Biochemist: Our target is a CheW-like domain-containing protein from Roseobacteraceae, possibly just one domain of it: MHDTQTESRTANRVEIVCFTVEDQDFSIEISHVLEIRGWTSTTTLPHAPDFVVGMMNLRGTVLPVVDLSLRLGFGKTEPGKRHVIIIAQIDHKIIGFLVDAVSDIITVDEAEMQATPDVSSSRTQAFIRGVHSLDDKLVRAIDVREVLPREAPLSA

The starting binder is a 124-residue nanobody: QVQLQESGGGLVQTGGSLRLSCKASGRTSRLGSMAWSRQAPGKQREFVASINLRDGDTYYSGSVKGRFTVSRDNAKETVYLQMNDLKPEDSAVYYCAASLVSFDSDNFDRAKYWGRGTQVTVSS

Where is the site?

Structural biologist: Mostly on target strands, L34 to G38 and D100 to T107, with E15, helical I30, and loop residues R59, K81 and R82 among the other contacts. The nanobody approaches chiefly through CDR3. Numbering is sequential along each chain, not an antibody scheme. All structures and binding effects here come from computation rather than measurement.

Biochemist: Each step edits the best design so far, the parent sequence. Does S to P at position 102 give a stronger or weaker binder?

Structural biologist: Far weaker, by prediction. Binder S102 makes backbone hydrogen bonds with target I36 and G38, and the variant has no reliable placement. Proline lacks an amide hydrogen and restricts the backbone, which probably spoils that pairing.

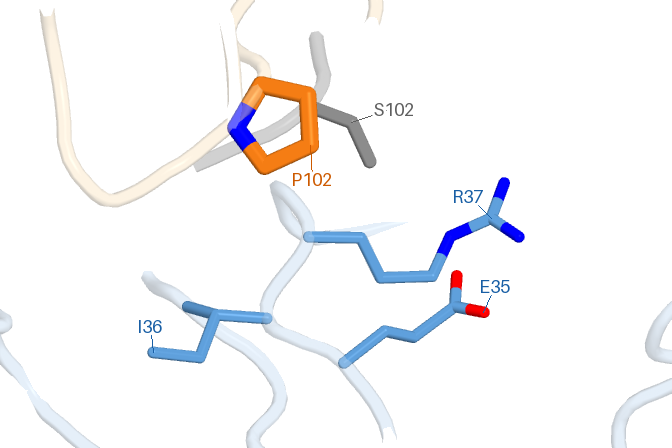
S to P at position 102 beside target E35, I36 and R37, with the old side chain gray, the new one orange and target residues blue. The close-ups each come from a single predicted structure, whose polar contacts are dashed; the text follows the consensus of the predictions, so the two can differ.

Biochemist: Does L to D at position 100 bring about stronger binding?

Structural biologist: No, predicted binding weakens greatly. Binder L100 rests against target D104 and I105; with aspartate, no convincing complex emerges. Putting a negative charge beside an acid and a hydrophobic side chain is plausibly costly.

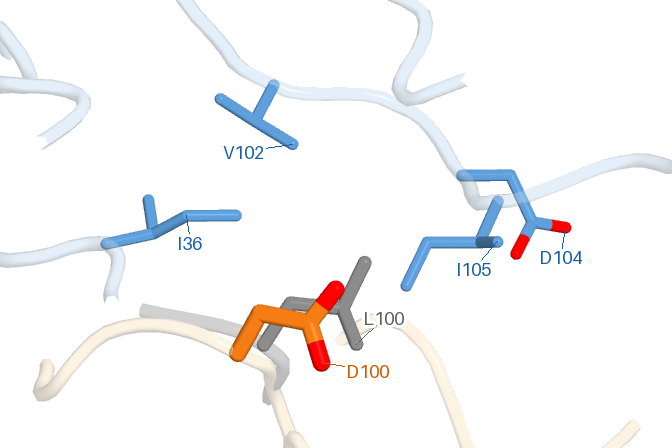
L to D at position 100, overlaid on the earlier pose, with target I36, V102, D104 and I105.

Biochemist: Is it fair to say that K to H at position 112 outperforms the parent sequence?

Structural biologist: Yes, it is predicted to, and it carries forward. Lysine lay against target S103 and D104. Histidine keeps the S103 contact and hydrogen-bonds to the target V102 backbone, which may outweigh binder Y113 losing its bond to target D104.

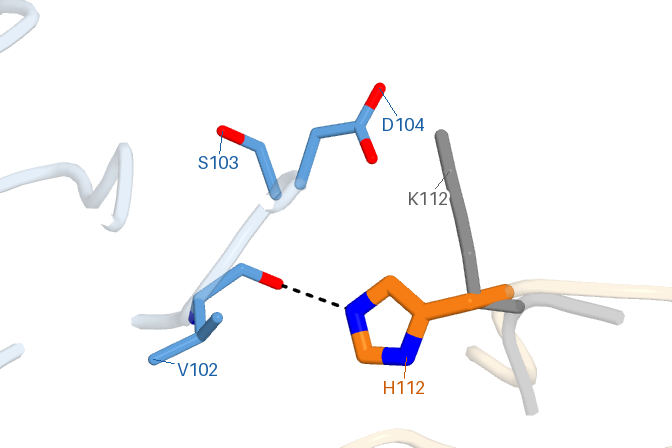
K to H at position 112, with target V102, S103 and D104.

Biochemist: Is the interaction likely to be reinforced by combining R to F at position 30, S to G at 102, D to S at 104 and H to N at 112?

Structural biologist: No, likely left about as is, so the parent sequence stays. Binder F30 trades a hydrogen bond to target V33 for broader packing, and N112 bonds to the backbone of target V102 and S103. But binder position 102 loses its backbone pairing, and 104 its salt bridge to target R37. Gains and losses may cancel.

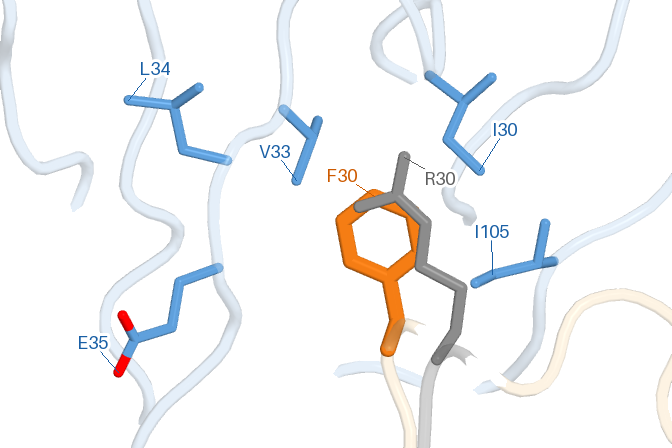
R to F at position 30, with target I30, V33, L34, E35 and I105.

Biochemist: Can V to P at position 101, D to S at 104, D to G at 106 and N to H at 107 be regarded as beneficial?

Structural biologist: No, the set is predicted to be highly detrimental, leaving no dependable pose. Binder V101 had nestled against target I36, R37 and V84, and binder D104 paired with target R37; the other two made little or no contact. Proline could distort the loop, but no edit is isolated.

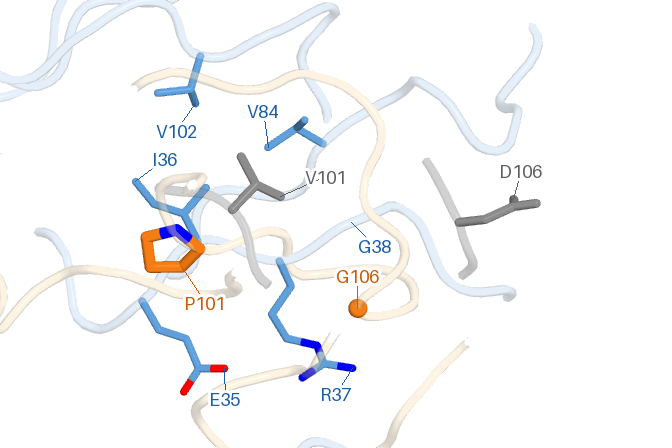
V to P at position 101 and D to G at 106, overlaid on the earlier pose, with target E35 to G38, V84 and V102.

Biochemist: With R to H at position 30 and S to E at 105, is the binder stronger or weaker?

Structural biologist: Stronger, as modelled, and both edits are kept. Binder H30 still lies against target I30 and I105, though without arginine's bond to V33. Binder E105 reaches target K81, where serine had no lasting contact, and binder R27 gains a bond to target T107. Glutamate suits a lysine neighbour, but either edit could be responsible.

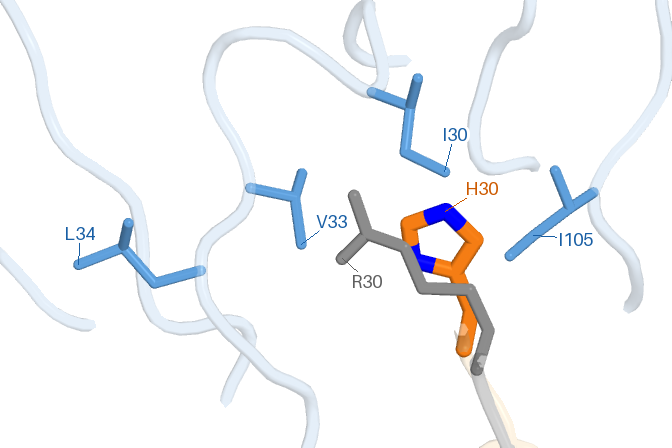
R to H at position 30, with target I30, V33, L34 and I105.

Biochemist: Does L to F at position 100 produce stronger binding?

Structural biologist: No, computed binding weakens sharply. The ring adds target I36 to leucine's contacts with target V102, D104 and I105, but binder S102 loses its hydrogen bonds to target I36 and G38. The added bulk may displace the neighbouring backbone in this sequence.

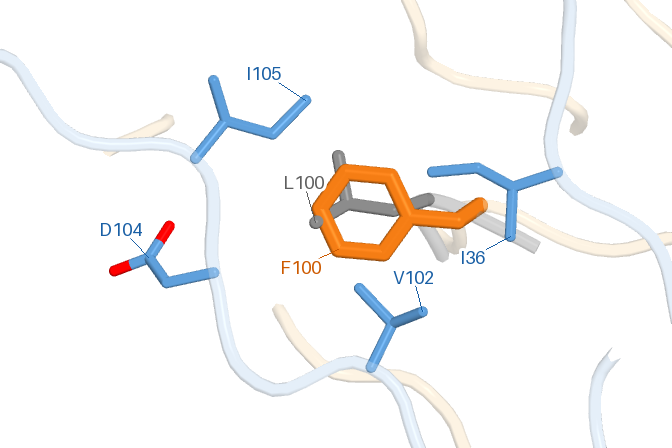
L to F at position 100, with target I36, V102, D104 and I105.

Biochemist: Would N to F at position 52, together with L to F at 100, outperform the parent sequence?

Structural biologist: No, it is predicted to underperform badly. Neither residue at binder position 52 holds a target contact, and F100 touches the same residues as leucine. Binder S102 loses one bond to target I36, R27 its bond to target T107, and F103 its contact with target G38. Those losses may outweigh new bonds from binder H30 and R54.

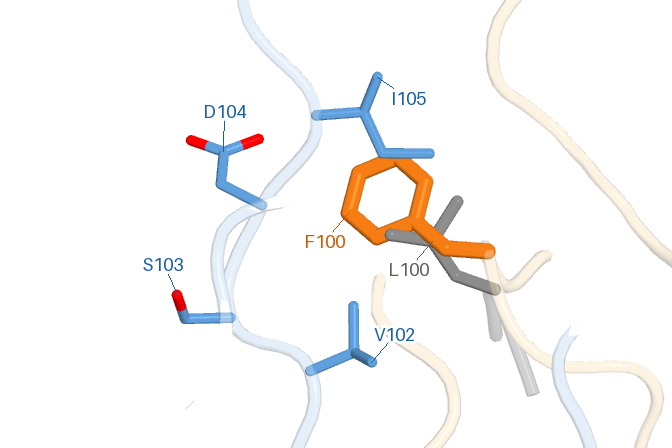
L to F at position 100, with target V102, S103, D104 and I105.

Biochemist: Is F to V at position 103 likely to reinforce the interaction?

Structural biologist: No, it is expected to undermine it severely. Binder F103 leans on target G38, whereas valine makes no lasting contact, and binder S102 loses its backbone pairing. In this parent sequence, the ring may steady the loop.

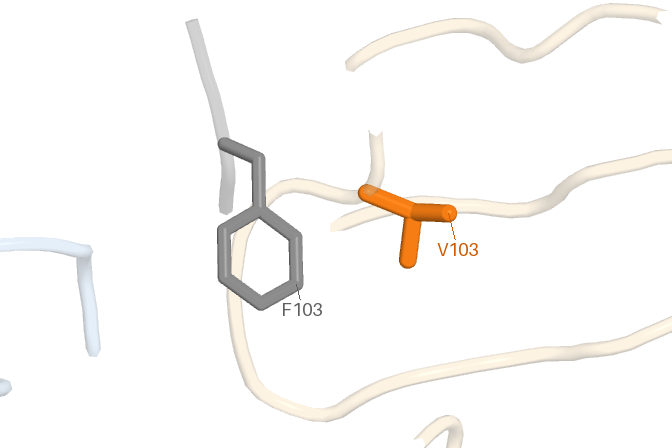
F to V at position 103, with the old binder overlaid on the new pose and no target residue close enough to draw.

Biochemist: Can we count N to F at position 52, L to F at 100, N to Q at 107 and F to Y at 108 as beneficial?

Structural biologist: Yes, the set is predicted to be beneficial, and all four enter the parent sequence. Binder Q107 keeps asparagine's bond to the target K81 backbone, adds one to H83 and lies against R82. Binder F100 retains leucine's partners, while F52 and Y108 have no stable contact. Binder R54 gains a salt bridge to target E35 as binder D104 loses its own to target R37. The first two edits fared poorly as a pair, so the difference lies with 107, 108 or both.

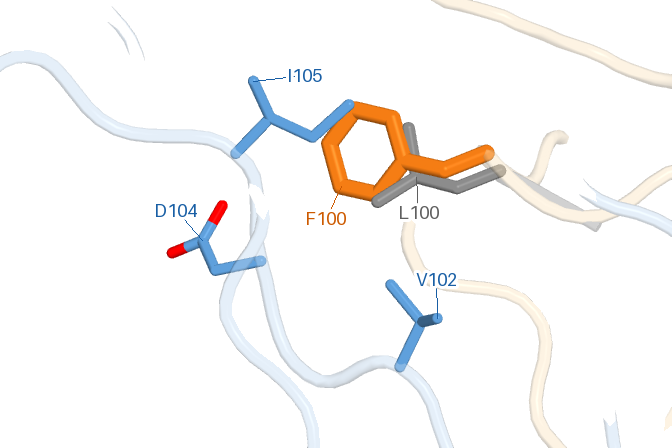
L to F at position 100, with target V102, D104 and I105.

Biochemist: Do R to E at position 54 and F to L at 100 make a stronger or weaker binder?

Structural biologist: Much weaker, in the prediction. Binder R54 bonded to the target L34 backbone and paired with target E35; glutamate only grazes target R59. Binder L100 keeps target D104 and I105 but loses V102. Repulsion from target E35 is plausible, though this step cannot separate the edits.

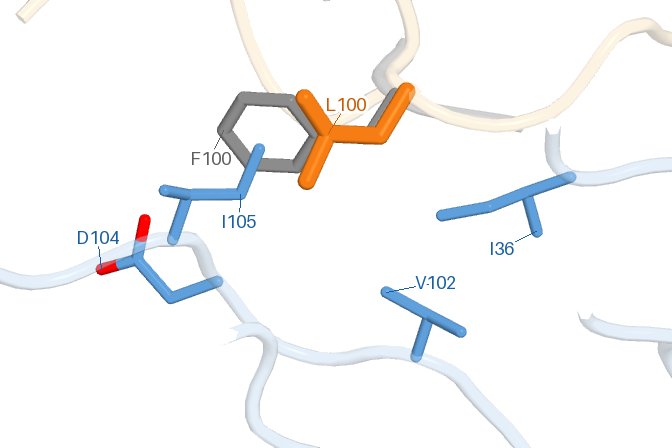
F to L at position 100, with target I36, V102, D104 and I105.

Biochemist: Does R to D at position 110 lead to stronger binding?

Structural biologist: No, modelled binding weakens. Binder R110 sits against target R82 despite their like charges, and bonds to the backbone of target R82 and D100. Aspartate replaces all that with a salt bridge to R82, apparently too little compensation.

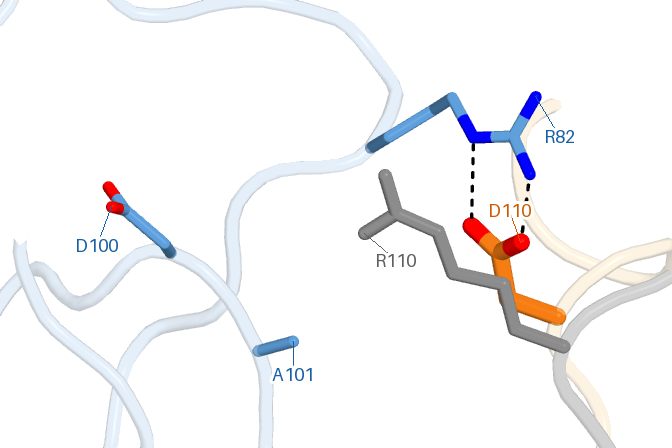
R to D at position 110, with target R82, D100 and A101.

Biochemist: Is it fair to say that F to V at position 103 with Q to N at 107 outperforms the parent sequence?

Structural biologist: Yes, by prediction, and both carry forward. Binder F103 already lacks a stable contact here, so valine, also without one, may cost less than before. Binder N107 gives up glutamine's hydrogen bonds and merely brushes target R82. Binder F52 gains contact with target E35, and binder S102 exchanges one kind of bond to target G38 for another. These contacts do not clearly explain the gain.

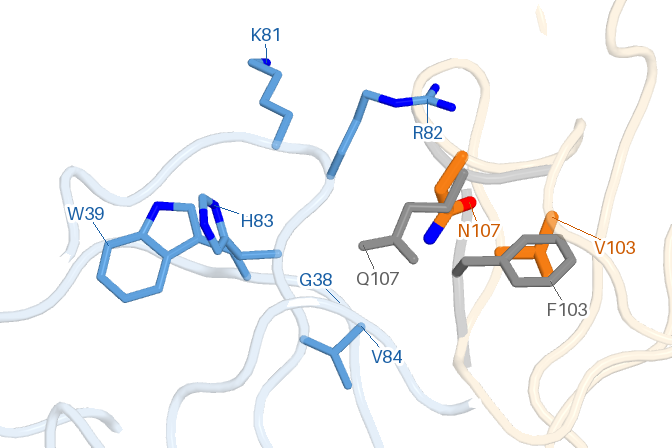
Q to N at position 107 and F to V at 103, with target G38, W39 and K81 to V84.

Biochemist: Is the interaction likely to be reinforced by F to D at position 52?

Structural biologist: No, it is predicted to be greatly undermined. The ring lay against target E35 and R37, and aspartate holds neither. The pose shifts, and binder H30 and R54 lose their bonds to target E15 and L34, respectively. Lost packing and an acid near target E35 could both contribute.

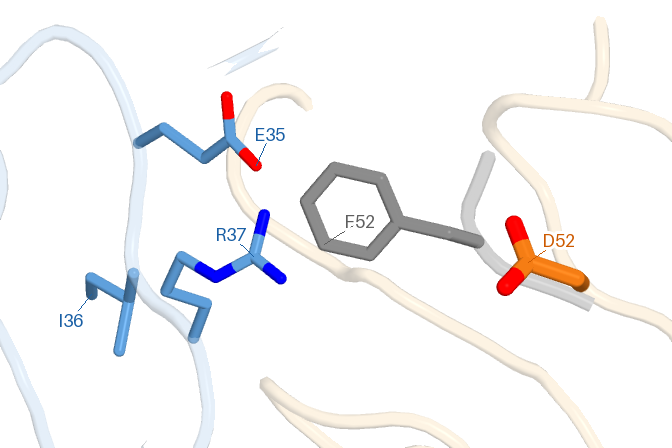
F to D at position 52, with target E35, I36 and R37.

Biochemist: Can D to N at position 55 be regarded as beneficial?

Structural biologist: No, its computed effect is strongly detrimental. Binder D55 forms salt bridges with target R37 and R59, while asparagine scarcely reaches R59. Binder F52 also loses contact with target R37. Since aspartate and asparagine are similar in size, the charge is probably what matters.

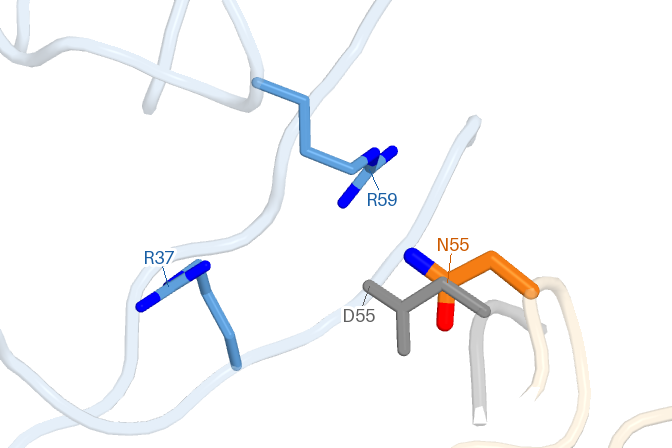
D to N at position 55, with target R37 and R59.

Biochemist: Take H to S at position 30, F to T at 52, F to L at 100 and Y to F at 113. Stronger or weaker?

Structural biologist: Far weaker, as predicted, with no trustworthy placement. Binder H30 had touched target E15, I30 and I105, F52 and F100 covered the target strands, and Y113 only skimmed target D104. Removing three contacting rings may be too much, but their individual shares are unknown.

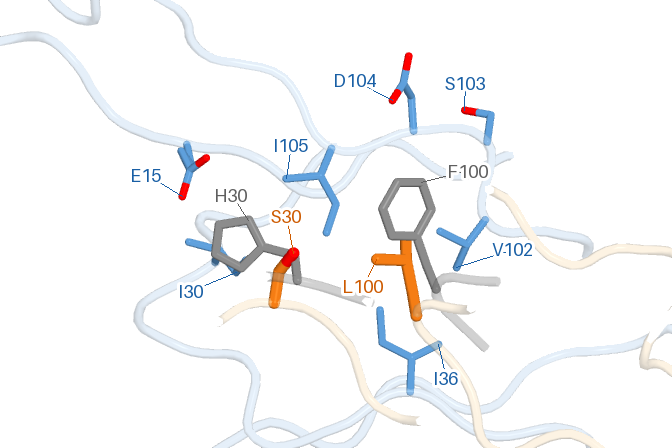
F to L at position 100 and H to S at 30, with target E15, I30, I36 and V102 to I105.

Biochemist: Which design comes out best overall?

Structural biologist: The one from step 13, with a confidently modelled interface and far better predicted binding than the start. It differs by H30, F52, F100, V103, E105, Y108 and H112: QVQLQESGGGLVQTGGSLRLSCKASGRTSHLGSMAWSRQAPGKQREFVASIFLRDGDTYYSGSVKGRFTVSRDNAKETVYLQMNDLKPEDSAVYYCAASFVSVDEDNYDRAHYWGRGTQVTVSS

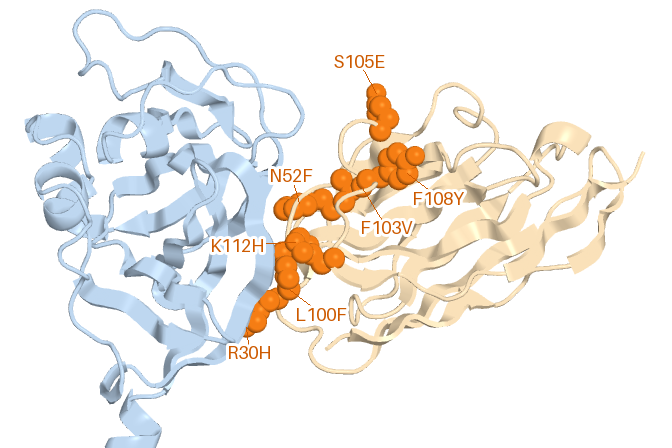
The whole final complex, with the target pale blue, the binder pale orange and side chains that differ from the start as orange spheres.

Biochemist: So what does this target want from a binder?

Structural biologist: The predictions favor hydrophobic side chains at binder positions 100 and 101, against target I36, V84, V102 and I105, followed by a residue at 102 whose backbone can pair with target I36. In CDR2, they favor an aromatic at 52 over target E35 and R37, an acid at 55 for target R37 and R59, and probably arginine at 54 for target E35. Arginine at binder 110 and histidine at 112 reach the target backbone, while binder R27 and H30 engage target E15.

They argue against proline at binder 102, aspartate at 52, 100 or 110, and neutralizing 55. Binder F100 and V103 depend on context: each is unfavorable as a lone edit to an earlier parent sequence, and is favored only in combination with other edits.